A protein surface that mixes exposed hydrocarbon with amides and charged groups sets a binder a double problem: it must cover the nonpolar parts without stranding the polar ones away from water or a partner. The NYN domain-containing protein of Flavonifractor plautii presents such a surface along a helix and its neighboring segments. The candidate partner is a helical minibinder of 68 residues.

Target sequence: MAKVYIIWDNSNIHYGGLNQVFPIKEPGQQKELYRTHFLNLLNLVAGNREIGQVYFVGSTPPETDSIWAYLRSVGIDPETIPRSTTGGENNTTDYLLQNHLLRLGYLPEKGTIALLSGDGAGIYRNEGFFADLKKLHNVGWNIEVYAWDETCHRGMKEFAEQNWNFTNLTDSYYHITFLQGVRAAI

Starting binder sequence: MRERFTASELFYLLLAITRRNIDDDDEAERGIARVRRAVRENDLDPASARALRRLAREFGEAIARRRR

Here is the predicted structure of the unmutated complex.
């Protein structure tokens, strides 16, 4: 089976869910209890496919989260890529992310790149990164985008629906989130 | 004469080389070797140097596998 390589924009997914989806799905509940269920989200994205690598961009799951032990148990040492907070004169972290993406194009076996982001300004507006995704698709890579419909950039969603694959995470809201001490992931 | 680069410039150089040469393994390898040399010859912060060395190694390994 083809491997899946996951680029996980955690701040985008976590705060998009917390700020735009949680108030609609669980009105009246305490915002402080909201948690991303990282392992369920990982399994939703990977399905039955072998994971080739996970790249956490910017913020990461808490170090105590079970996702870390799980990834290591299947032979994956995930990579953490700092997100540029300044967008400043160096752009080092943006270039680092782009280098990791482009390296996938050098692998002998094509697979799937799963992008977990609703278009943080750095992904969709980063014309180099978006162009590199298109280049990888043109050489035989599958591209999948996973995001909240409520927060996903409309142009990115439309492009992914037409050219790649788009999955609305909102349909799995109760499976990939929980409220600590109040509601378990279903 | 040694080339002088910041960490950001070396990340961009690696990106430009590998992007330009995705269909040309020989040029990609030459460019990656240039980046490896530049990492050795510049006084980079340790985290950037480690990341660049790792990326260069991973690109090189991927190219080697494709040639088999």

All structures and binding effects here are computed rather than measured, and they may be mistaken. The binder lays its first and third helices against the target's stretch from T92 to Y106, with salt bridges to target E79, R103 and D132. Each design is made from, and compared with, the best one so far, called the reference.

T18→Y, in the first helix, gives a poorer predicted binder than the starting sequence. The threonine rests against target Y106 and shares a backbone hydrogen bond with it, whereas the tyrosine design cannot be placed reliably. A large ring may not fit here.

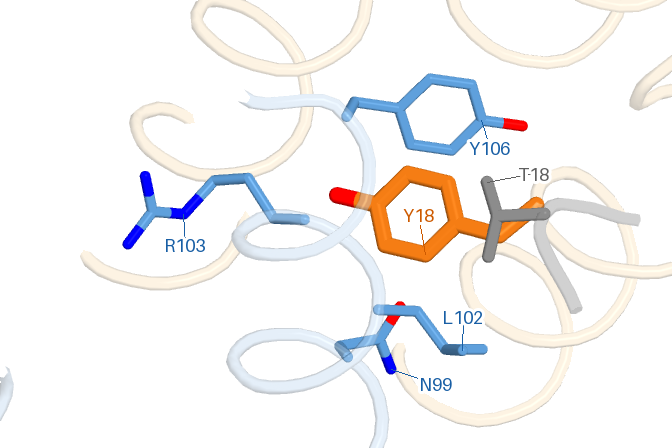
T18→Y beside target N99, L102, R103 and Y106, with the old side chain gray, the new one orange and target residues blue. The close-ups each come from a single predicted structure, whose polar contacts are dashed; a bond that most other predictions lack is treated as absent in the text.

S8→A and A47→G together make a better predicted binder. In the first helix, S8 only grazes target N91, T92 and Y95, while alanine settles against T92. In the third, glycine brushes target T80 and I81, where alanine has no lasting contact. Binder D45 also gains target P82, and binder L55 gains target L96. Smaller side chains may allow closer seating, although neither replacement can be credited separately. This design becomes the reference.

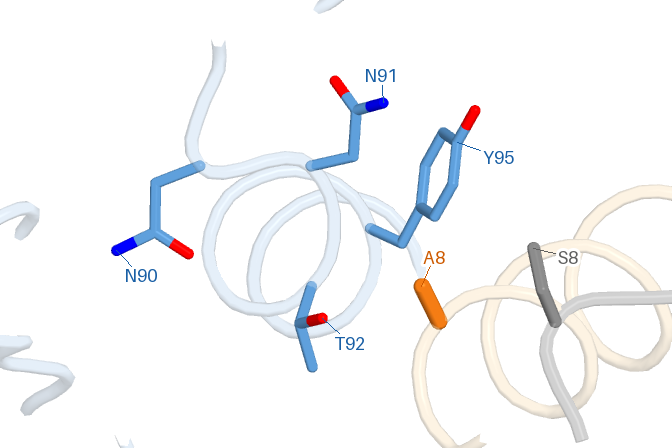
S8→A with target N90, N91, T92 and Y95.

With L15→F and R66→Q, the design is a far poorer predicted binder. Both positions keep their target partners: Q98, N99 and L102 for the first, Y106 for the second. The losses lie elsewhere, including binder T18's hydrogen bond to target Y106 and binder R19's salt bridge to target D132. The bulkier ring may unsettle its neighbors on the first helix, but the glutamine could also contribute.

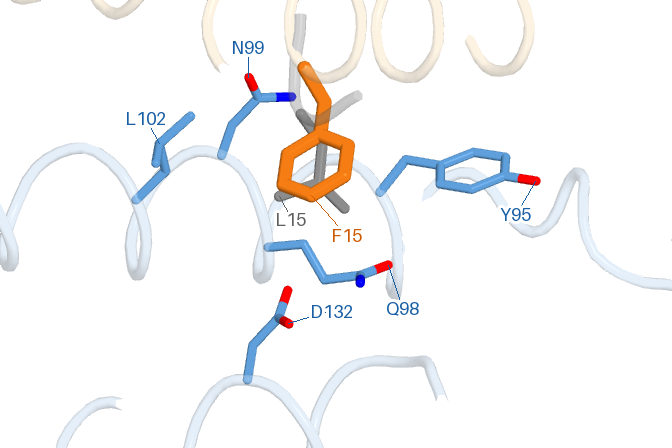
L15→F among target Y95, Q98, N99, L102 and D132.

Reversing a first-helix charge through R19→D yields a poorer predicted binder. Arginine pairs with target D132, despite the nearby positive charge of target K135. Aspartate touches target L102 but cannot pair with another acid, which probably accounts for the decline. The bridge from binder E58 to target R103 also disappears.

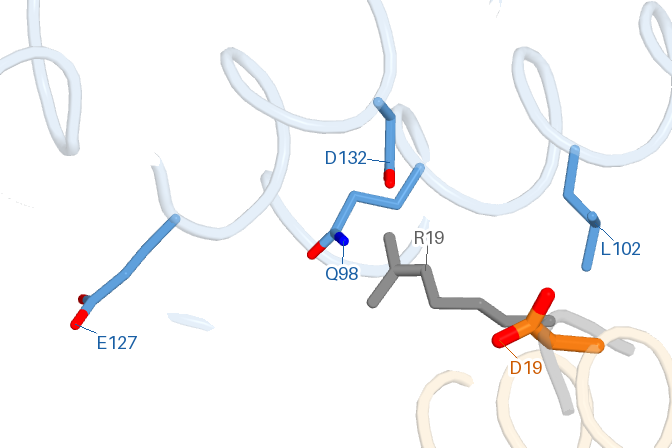
R19→D near target Q98, L102, E127 and D132.

T18→I produces a much poorer predicted binder. The threonine's contact and backbone hydrogen bond with target Y106 give way to a complex with no dependable arrangement, so there are no new contacts to explain the result.

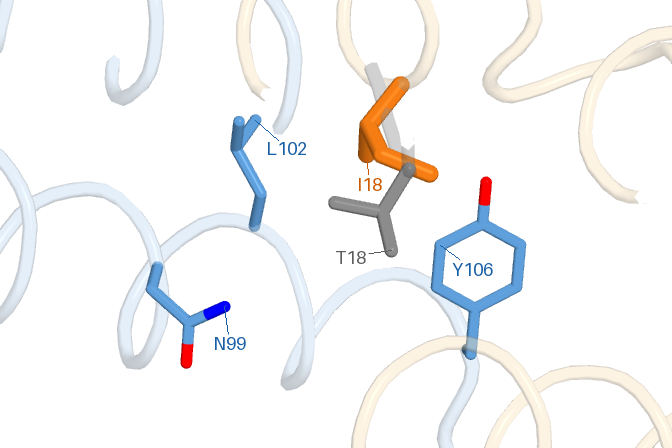
T18→I facing target N99, L102 and Y106.

Near the end of the third helix, R65→I makes a better predicted binder. Arginine lies against target P108 and pairs with target E109; isoleucine keeps only the proline contact. Binder R54 gains a hydrogen bond to target Q53, while binder E58 loses its bridge to target R103. A compact hydrocarbon plausibly suits the proline ring, and these particular ion pairs appear dispensable. I65 joins A8 and G47 in the reference.

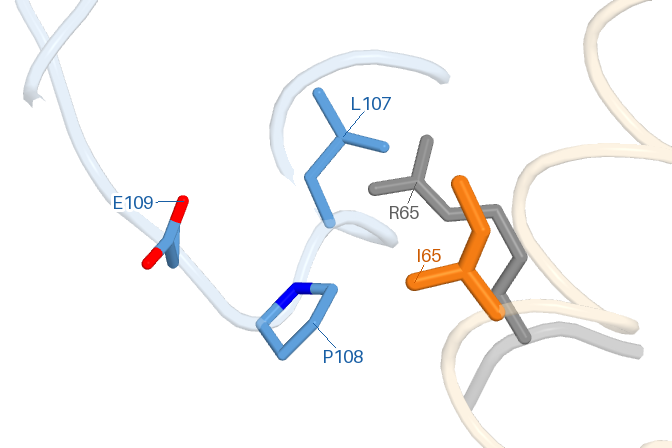
R65→I alongside target L107, P108 and E109.

The design combining Y12→K and T18→I is a far poorer predicted binder. Lysine retains the tyrosine's contact with target Y95, and isoleucine meets target L102 and Y106 without the threonine's hydrogen bond. Binder F11 and D45 lose touch with target I81 and P82, respectively. Since T18→I is already costly alone, the lysine's share is uncertain.

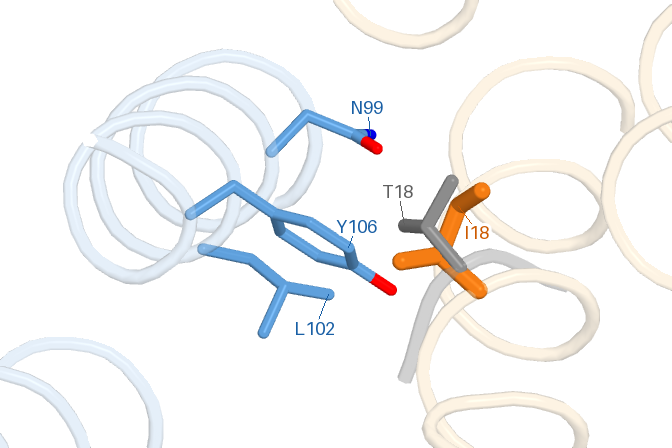
T18→I in the double replacement, with target N99, L102 and Y106.

R19→F leaves the design a much poorer predicted binder. The ring lies against target L102 and K135, but the salt bridge to target D132 is gone. Neither an acid nor an aromatic group substitutes for arginine, which suggests that charge pairing matters more here than nonpolar cover.

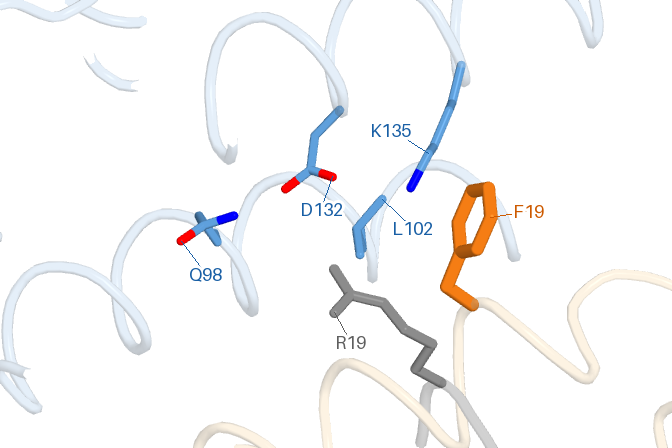
R19→F with target Q98, L102, D132 and K135.

Pairing L14→P with F59→G gives a far poorer predicted binder, without a well-defined position on the target. In the reference, L14 touches target N99, and F59 spreads over target N99, L102, R103 and Y106. Proline can disrupt the first helix, while glycine removes a broad contact and can loosen the third. Either might suffice.

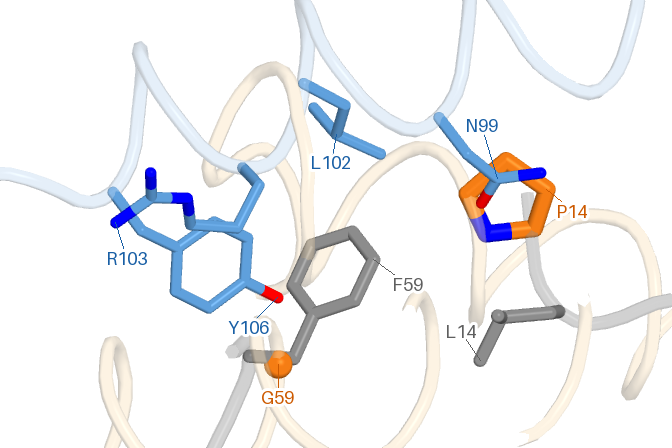
F59→G and L14→P laid onto the reference pose, near target N99, L102, R103 and Y106.

A design carrying Y12→F and R50→N is a much poorer predicted binder. Phenylalanine still meets target Y95, and asparagine removes a positive charge from beside target R72, so both look harmless locally. Binder N21 and I22 gain backbone hydrogen bonds to target Y106, while contacts with target Q53, I81 and P82 are lost. These shifts do not clearly explain so large a drop.

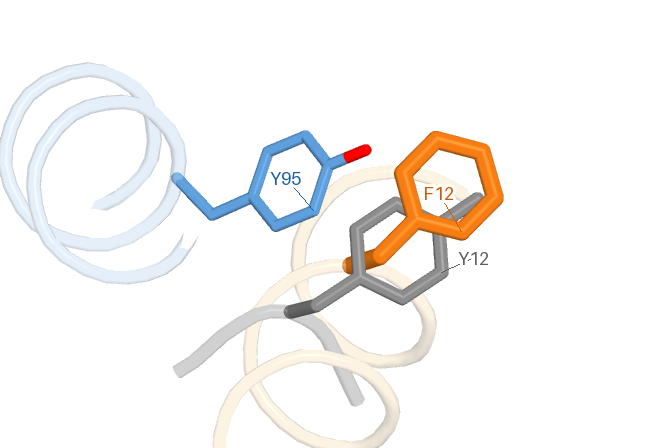
Y12→F next to target Y95.

Together, T18→I, S48→W and F59→Y make a better predicted binder. On the third helix, S48 only skims target T80, I81 and P82, whereas tryptophan covers target P82, T92 and L96, a largely nonpolar patch suited to a broad ring. Y59 keeps the phenylalanine's contacts with target N99 and R103 and adds hydrogen bonding to N99, including its backbone. It gives up target L102 and Y106, both of which I18 touches.

Isoleucine at 18, unfavorable in earlier designs, may therefore fit once the ring at 59 shifts, or its cost may simply be outweighed. The contributions cannot be separated, and all three replacements pass into the reference.

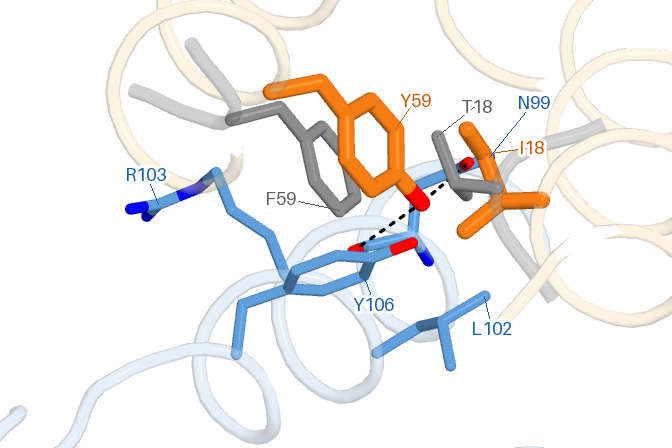
F59→Y and T18→I around target N99, L102, R103 and Y106.

F11→E, in the first helix, results in a far poorer predicted binder. Phenylalanine sits against target T92, Y95 and L96, with a backbone hydrogen bond to target N99. The glutamate design finds no reliable placement, probably because this patch offers a buried charge little in return for lost water.

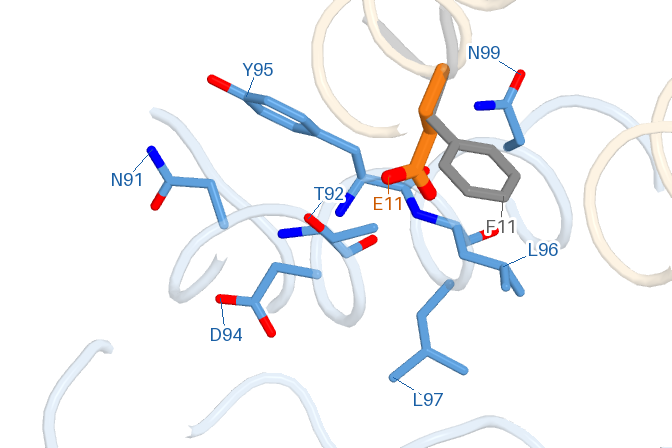
F11→E laid onto the reference pose, among target residues including T92, Y95, L96 and N99.

After L14→S, the design is a much poorer predicted binder, and its docking is uncertain. Leucine touches only target N99, which hardly explains the size of the effect. It may also support the binder's own helical packing in a way that a small polar group cannot.

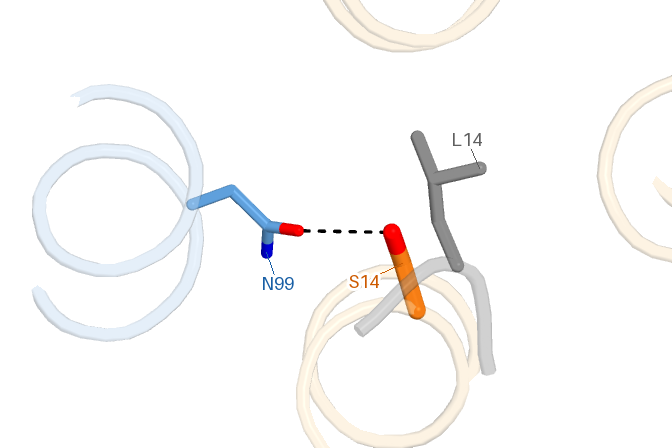
L14→S beside target N99.

F11→M with A62→R gives a far poorer predicted binder that lacks a settled orientation. Methionine is nonpolar but has no flat face to offer target T92, Y95 and L96. Arginine brings bulk and charge where alanine fits against target Y106. The damage could come from either site.

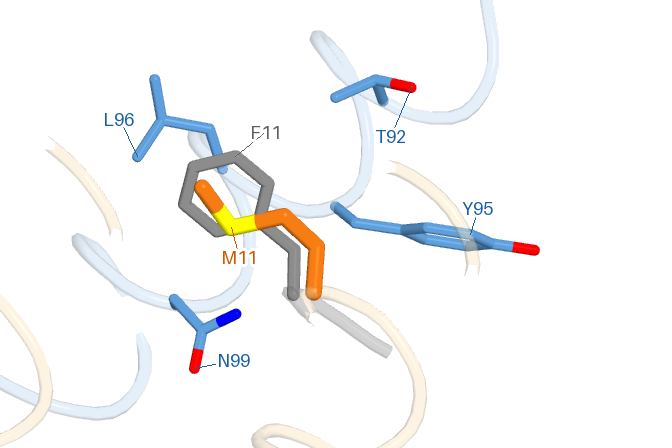
F11→M with target T92, Y95, L96 and N99.

The combination of F11→Y, R54→V and L55→R is a much poorer predicted binder, with no trustworthy geometry. It brings a hydroxyl to the nonpolar patch under F11, removes the charge that pairs with target D77 and E79, and puts a charge where leucine meets target N99 and H100. Each is a plausible cost, but none is isolated.

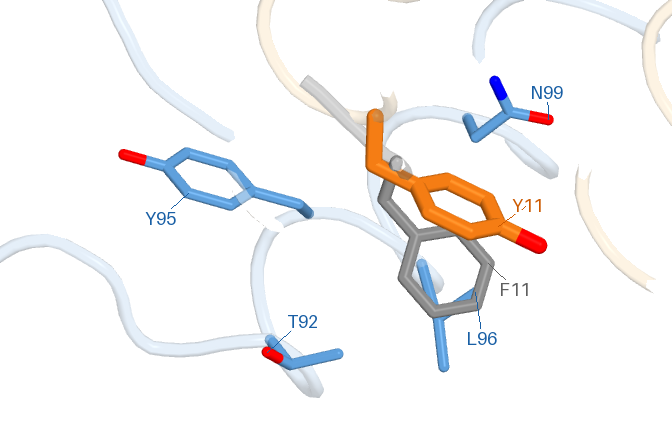
F11→Y against target T92, Y95, L96 and N99.

I22→L and R54→A also make a far poorer predicted binder, whose placement is unresolved. In the reference, I22 reaches from a loop to target Y106, while R54 pairs with target D77 and E79 and hydrogen-bonds to the D77 backbone. Losing arginine is the more drastic chemical change, although leucine's different branching may matter too.

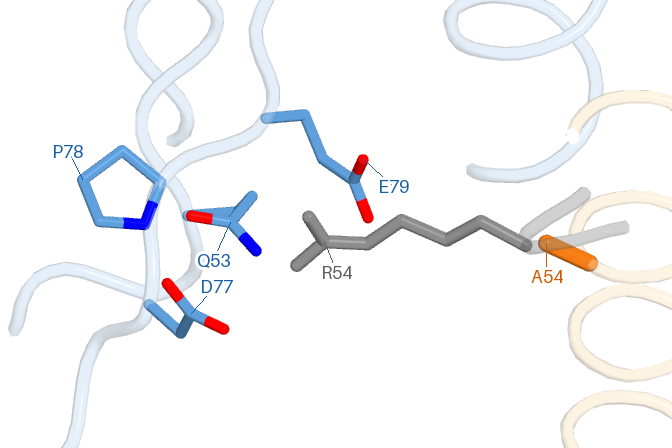
R54→A near target Q53, D77, P78 and E79.

The best design overall carries S8→A, T18→I, A47→G, S48→W, F59→Y and R65→I. It is a far better predicted binder than the starting sequence, and its interface is modelled with confidence.

Final binder sequence: MRERFTAAELFYLLLAIIRRNIDDDDEAERGIARVRRAVRENDLDPGWARALRRLAREYGEAIAIRRR

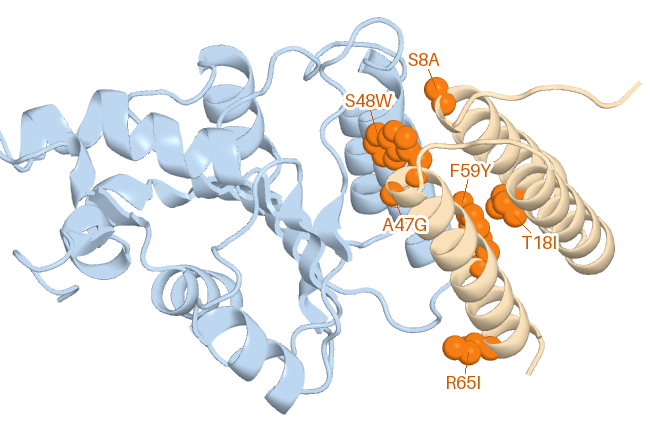
The final complex, with the target pale blue, the binder pale orange and side chains that differ from the start shown as orange spheres.

The predictions favor nonpolar cover along the target's helix. Binder F11, Y12 and W48 gather around target T92, Y95 and L96; binder L14, L15 and L55 surround target N99; and binder I18, I22, A62 and I63 meet target Y106. Isoleucine is preferred to arginine at binder position 65, against target P108. Small residues at binder positions 8 and 47 are favored as a pair, and I18, W48 and the hydrogen-bonding Y59 only as a set.

At the margins, the predictions favor binder R19 opposite target D132 and, less certainly, binder R54 opposite target D77 and E79. Within the binder, they argue against an acid at 11, a small polar residue at 14, loss of the positive charge at 19, and tyrosine or isoleucine introduced alone at 18. Combined replacements also suggest avoiding helix-breaking residues at 14 and 59 and extra bulk at 15 or 62.